Fitting a minibinder to a rhodanese-related sulfurtransferase

A surface that mixes aromatic rings with carboxylates asks a binder to cover nonpolar groups while leaving polar ones with either water or a partner. That was the problem posed by a patch of strands and loops on a rhodanese-related sulfurtransferase from Paenibacillaceae. All structures and binding effects here were predicted by a model, and experiments might show otherwise.

The target sequence, possibly one domain of the protein: MDILRWLQEWYSSQCDGEWEHESGIRITSIDNPGWHVAINLIGTTLEDKQVDLIQIERTEEDWIYCKIEDGCFSGAGGPGNLEDVLRVFYLWATND

The starting minibinder, 82 residues long: SPALRMRRELQRVAPSDEFYLFIARRWFARQLGISIADFNAMSNREQLERMLELVRRHPDDEGYRQMYLRVREIYEKQERQQ

Modelled complex:
């Protein structure tokens, strides 16, 4: 599965002239070191999605923390885990 | 400074107490040269004492102090709720 291609298609499918203006998707580095991904779910098909927290710490550099709270997906991970963070979002977005 | 940058990052990306603690603990442990596994095994009080060591070593760096105070506040809130 090409997660980045999927995310682009999901993003495009949610654009309605309003959602994408307010916060859409943000991907940034953080000094942990690692990555943070924020995706606004308000106004999307995932607005009411409920999930359990994912918190995994395998090594100093191999970790993931993902949650949905207040209508926002918030995922973080170590430097090599950006794709895995996005895969968590993919799984939450495509599974009941 | 690195501490000021991390504080700004936490304010932007970690709105919840639990997320703040997860990221801040990892950051402080790294600055102290302590593995995250060893750091997380410490009590809340011992973690705060270790973080305070960094605050004292960097008295002019508001980033360390502000993150320390926020972690302390979260732990105090948790103790009141238990």
């Amino acid at each position: 599965m090409d997660i980045l291609r999927w995310l682009q298609e999901w993003y495009s499918s949610q654009c309605d002239g309003e959602w994408e203006h307010e916060s859409g998707i943000r991907i940034t580095s953080i000094d942990n070191p690692g990555w943070h991904v924020a995706i606004n779910l308000i106004g999307t098909t995932l607005e009411d999605k409920q999930v359990d927290l994912i918190q995994i710490e395998r090594t100093e550099e191999d970790w993931i923390y993902c949650k949905i709270e207040d209508g926002c997906f918030s995922g973080a991970g170590g430097p090599g885990n950006l794709e895995d963070v996005l895969r968590v979002f993919y799984l939450w977005a495509t599974n009941d | 400074s690195p501490a000021l940058r991390m504080r700004r990052e936490l304010q932007r990306v970690a709105p919840s107490d639990e997320f703040y603690l997860f990221i801040a603990r990892r950051w402080f442990a790294r600055q102290l040269g302590i593995s995250i596994a060893d750091f997380n095994a410490m009590s809340n009080r011992e973690q705060l004492e270790r973080m305070l060591e960094l605050v004292r070593r960097h008295p002019d760096d508001e980033g360390y102090r502000q993150m320390y105070l926020r972690v302390r506040e979260i732990y105090e809130k948790q103790e009141r709720q238990q």

The binder's second helix lay across target Trp63 and Tyr65, its first helix met target Ile30, Asp31 and His36, and its third reached target Glu57 and Glu60. Each round made replacements in the best binder so far, called the baseline, and was judged against it.

Round 1 combined Val13→Gly in the first helix with Ile23→Ala in the second. The valine had rested on target His36 and the isoleucine on target Trp63. Predicted affinity fell sharply, and no reliable pose emerged. Lost nonpolar contact was a likely cause, though the two effects could not be separated.

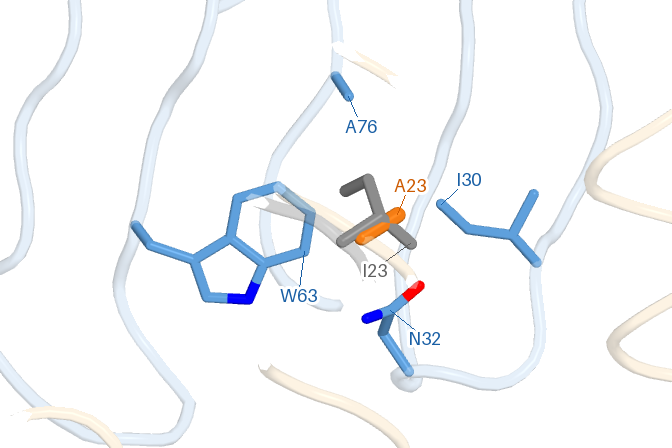
Ile23→Ala, with the old side chain gray, the new one orange and target Ile30, Asn32, Trp63 and Ala76 blue. In every panel, a dashed line is a polar contact in that particular model; a bond that most other predictions lack is treated as absent in the text.

Round 2 tried Ile23→Leu alone, at the same contact with target Trp63. Predicted affinity rose, and this became the baseline. Leucine touched target Ile30 as well as Trp63, and its backbone hydrogen-bonded to target Asn32, although binder Arg30 lost its salt bridge to target Asp31. Branching farther from the backbone probably gave a better fit at equal volume.

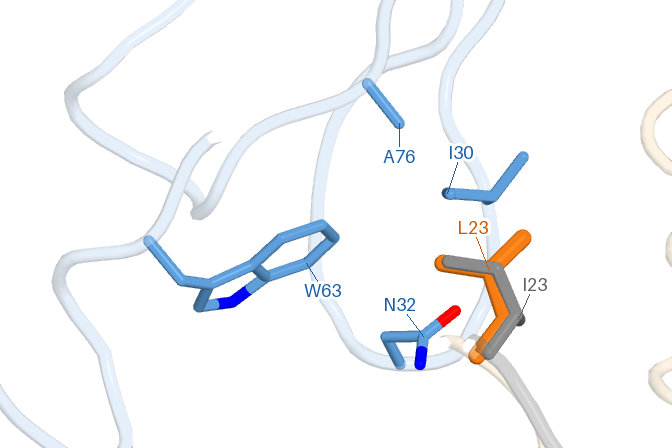
Ile23→Leu beside target Ile30, Asn32 and Trp63.

Round 3 paired Phe19→Glu in the second helix with Ile36→Thr in the third. The phenylalanine had covered target His36, Tyr65 and Ala76, while the isoleucine lay against target Glu60 and made a backbone hydrogen bond to it. The pair was expected to help, and both were kept. Glu19 hydrogen-bonded to target His36 and Ser74 while still touching Tyr65. Thr36 added a hydrogen bond to target Glu60, which also gained a salt bridge from binder Arg26. Polar partners plausibly suited these polar groups, but neither replacement could be credited alone.

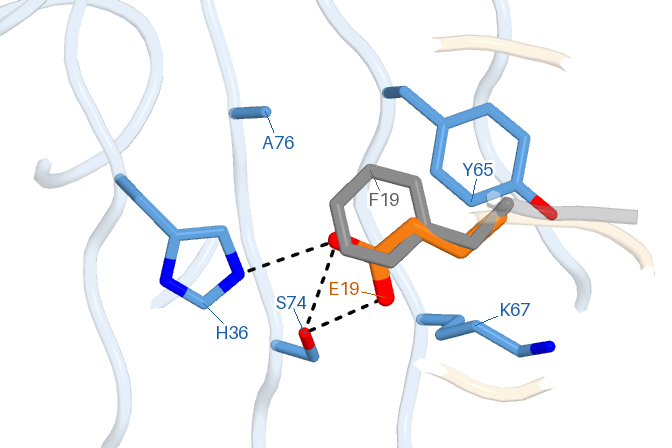
Phe19→Glu near target His36, Tyr65 and Ser74.

Round 4 made Arg26→Ile in the second helix. The arginine had formed salt bridges with target Glu57 and Glu60, hydrogen-bonded to the target backbone at Thr59 and Glu60, and leaned on target Trp63. Predicted affinity fell steeply. The binder could not be placed with confidence, probably because a short hydrocarbon offered this acidic region neither charge nor hydrogen bonds.

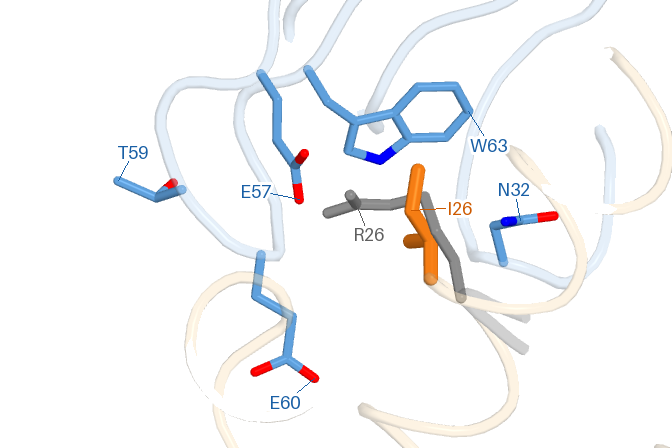
Arg26→Ile with target Glu57, Thr59, Glu60 and Trp63.

In round 5, Phe22→Ser replaced a second-helix ring that lay across target Gln55, Glu57, Trp63 and Tyr65. This was expected to hurt greatly, and it left the pose uncertain. A small hydroxyl side chain presumably could not cover that broad stretch of strand surface.

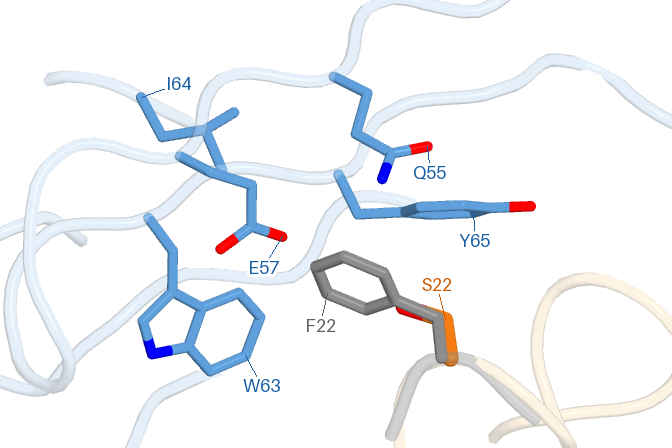
Phe22→Ser facing target Gln55, Glu57, Trp63 and Tyr65.

Round 6 tested Arg30→Tyr, farther along that helix, where arginine rested on target Pro33. Predicted affinity fell. Tyrosine only grazed target Asn32, and a new contact between binder Glu9 and target Asp31 did not compensate. The rigid ring may have followed the loop less well than a flexible chain.

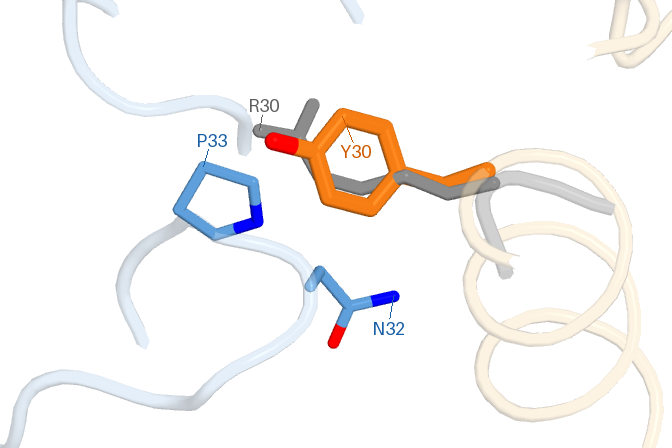
Arg30→Tyr beside target Asn32 and Pro33.

Round 7 joined Glu18→Lys in the second helix to Ala37→Gly in the third. The old residues had merely brushed target Tyr65 and Glu60, respectively. The combination was expected to hurt. Those contacts stayed faint, Lys18 also skimmed target Leu53, and binder Arg12 met target Thr28. The contacts did not explain the decline, though glycine might have loosened its helix.

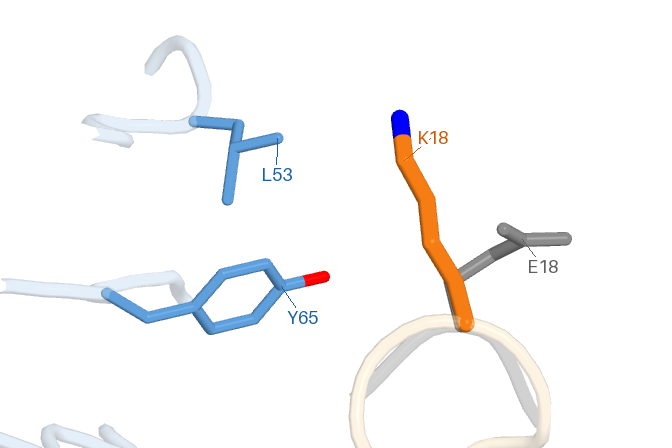
Glu18→Lys near target Leu53 and Tyr65.

Round 8 made Glu19→Ile, replacing the side chain that hydrogen-bonded to target His36 and Ser74 and touched Tyr65. Predicted affinity fell. Isoleucine retained only the tyrosine contact, and binder Ser16 lost its hydrogen bond to target Lys67. This suggested that the glutamate's polar bonds were worth more here than nonpolar contact alone.

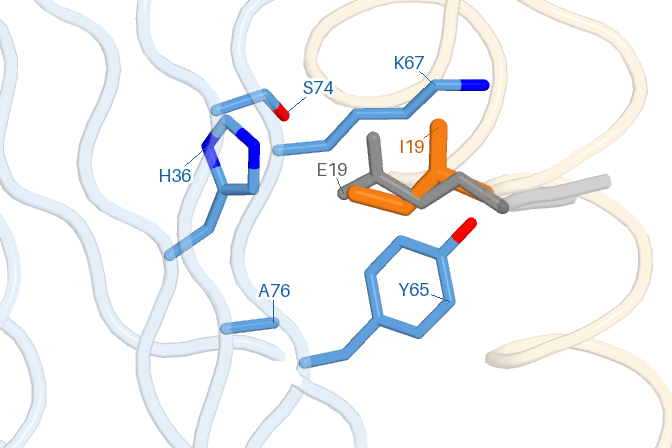
Glu19→Ile with target His36, Tyr65, Lys67 and Ser74.

Round 9 introduced Leu23→Ser where leucine nestled against target Ile30 and Trp63. Predicted affinity dropped far below the baseline, with no dependable pose. Serine was probably too small and polar for those hydrophobic neighbors.

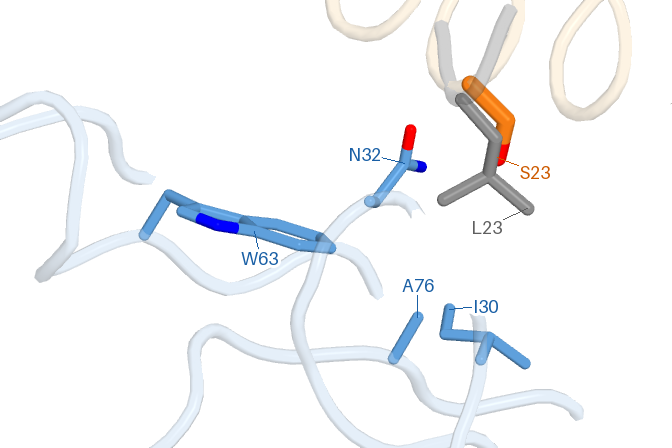
Leu23→Ser beside target Ile30 and Trp63.

Round 10 tried Arg26→Phe at the residue linking target Glu57, Thr59, Glu60 and Trp63. It was expected to hurt badly, and no convincing complex was obtained. A ring could in principle lie against tryptophan, so this result, like that for isoleucine, pointed to arginine's charge and hydrogen bonds as the likely requirement.

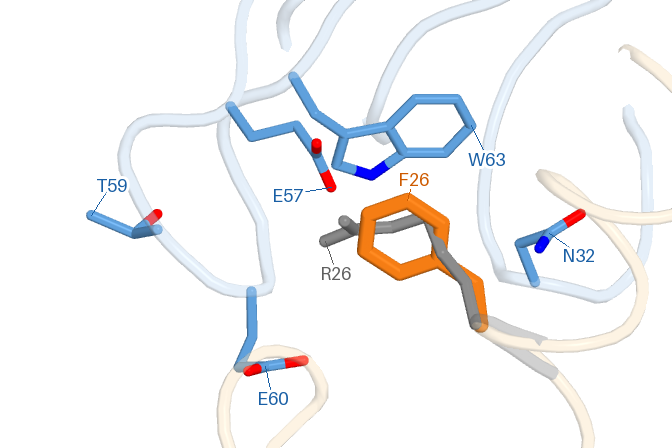
Arg26→Phe, laid onto the earlier design's pose, with target Glu57, Glu60 and Trp63.

In round 11, Trp27→Asn changed a second-helix residue that hydrogen-bonded to the backbone of target Asp31. Predicted affinity fell heavily, and the binder's placement became unclear. Asparagine can also donate a hydrogen bond, so the indole's reach or bulk may have mattered.

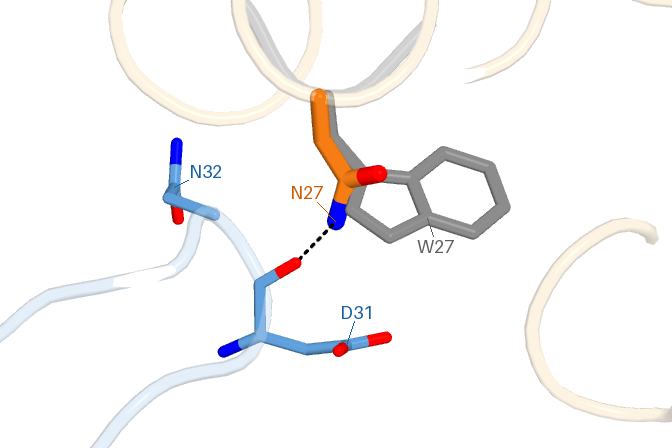
Trp27→Asn near target Asp31 and Asn32.

Round 12 placed Leu23→Met at the contact with target Ile30 and Trp63. This was expected to hurt severely, and it yielded no trustworthy pose. Hydrophobicity alone was apparently insufficient, perhaps because the flexible, unbranched chain filled the space differently.

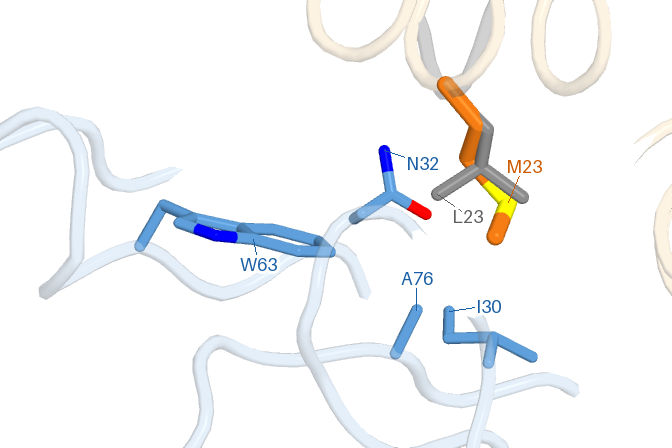
Leu23→Met with target Ile30, Asn32 and Trp63.

Round 13 tested Leu23→Phe against the same target neighbors, Ile30 and Trp63. Predicted affinity fell sharply. The ring touched both and reached target Ala76, but binder Arg5 lost its salt bridge to target Asp31, and binder Glu19 and Arg26 lost hydrogen bonds to target His36 and Thr59, respectively. Binder Arg12 gained a hydrogen bond to target Thr28 but approached the like charge of the target's own Arg26. The larger ring seemed to fit at the expense of the surrounding interface.

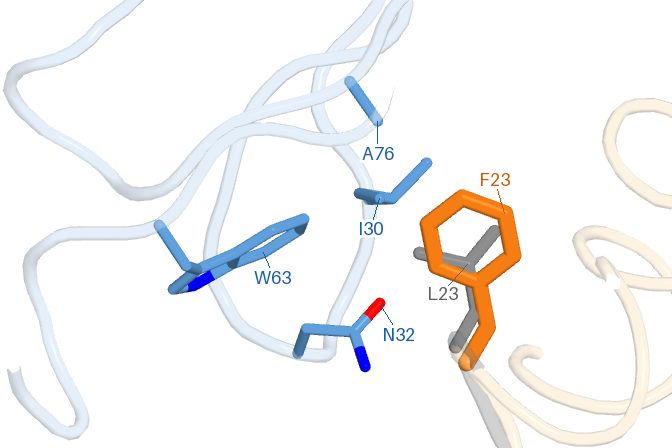
Leu23→Phe among target Ile30, Trp63 and Ala76.

Round 14 made Phe22→Gly at the ring spanning target Gln55, Glu57, Trp63 and Tyr65. The fall in predicted affinity was large, and the pose was unresolved. As with serine, lost aromatic coverage was the likely reason, possibly compounded by a more flexible helix.

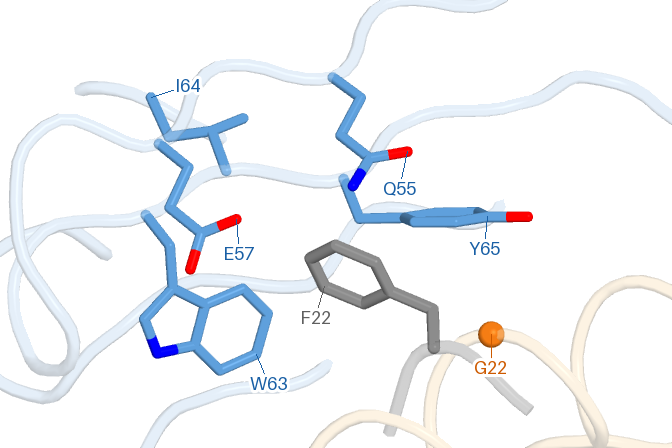
Phe22→Gly facing target Gln55, Glu57, Trp63 and Tyr65.

Round 15 tried Glu9→Gln in the first helix, where glutamate touched target Ile30 and hydrogen-bonded to the backbone of target Asp31. Predicted affinity rose, and the variant succeeded the round 3 design as baseline. Glutamine preserved those contacts, settled against the aspartate and made a further hydrogen bond to it. The neutral amide probably relieved repulsion between carboxylates while supplying a donor.

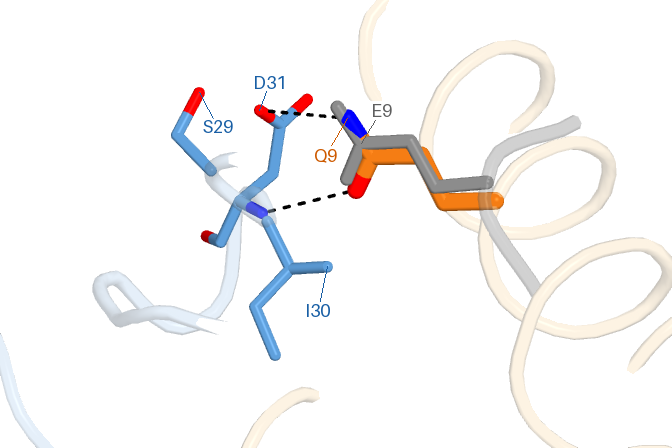
Glu9→Gln beside target Ser29, Ile30 and Asp31.

Round 16 made Leu21→Ala at a second-helix position with no lasting target contact. Predicted affinity was essentially unchanged, and the baseline stayed. Alanine likewise made no persistent contact. Elsewhere, binder Glu18 gained a salt bridge to target Lys67 and binder Asn40 a hydrogen bond to target Glu57, while binder Val13 lost a backbone hydrogen bond to target His36. Position 21 apparently contributed little to the interface.

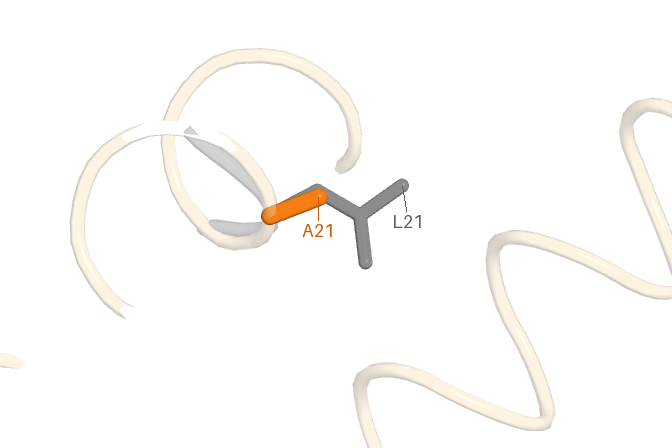
Leu21→Ala, with no target residue near enough to draw.

Round 17 tested Ser16→Phe in a binder loop, where serine hydrogen-bonded to target Lys67. Predicted affinity held about level, and the replacement was not adopted. The ring lay against target Glu69 and Asp70 instead, perhaps offsetting the lost bond.

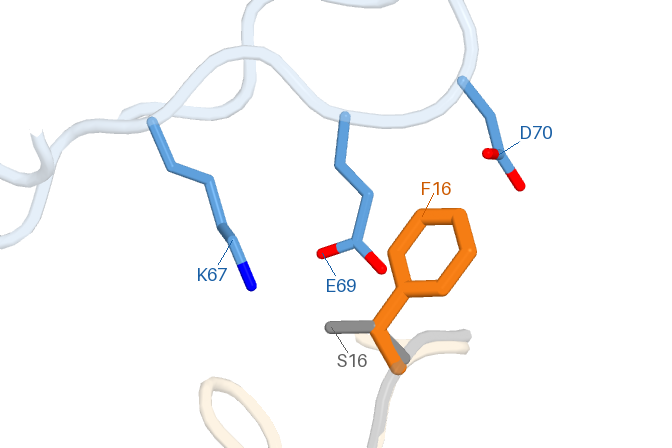
Ser16→Phe near target Lys67, Glu69 and Asp70.

The best design was that of round 15, carrying Glu9→Gln, Phe19→Glu, Ile23→Leu and Ile36→Thr. Its predicted affinity was far above the starting design's, and its interface was modelled with confidence.

Its sequence: SPALRMRRQLQRVAPSDEEYLFLARRWFARQLGISTADFNAMSNREQLERMLELVRRHPDDEGYRQMYLRVREIYEKQERQQ

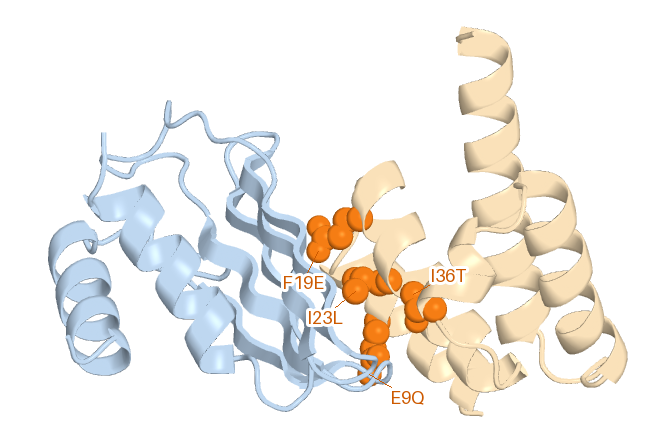
The final complex, with the target pale blue, the binder pale orange and side chains that differ from the start as orange spheres.

The predictions favored an interface carried by the binder's second helix: an aromatic Phe22 over target Trp63 and Tyr65, the particular shape of Leu23 against that tryptophan, and a positive Arg26 reaching target Glu57 and the adjoining loop backbone. They also favored keeping Arg30 on target Pro33 and retaining Trp27, although the final contacts did not explain the latter's importance.

Around this core they preferred hydrogen-bonding side chains: neutral Gln9 at target Asp31, Glu19 at target His36 and Ser74, and possibly Thr36, never tested alone, at target Glu60. Binder positions 16 and 21 tolerated the replacements tried. The predictions argued against shrinking residues 22 or 27, putting hydrocarbon side chains at 19 or 26 or tyrosine at 30, and exchanging Leu23 for something smaller, larger or differently branched.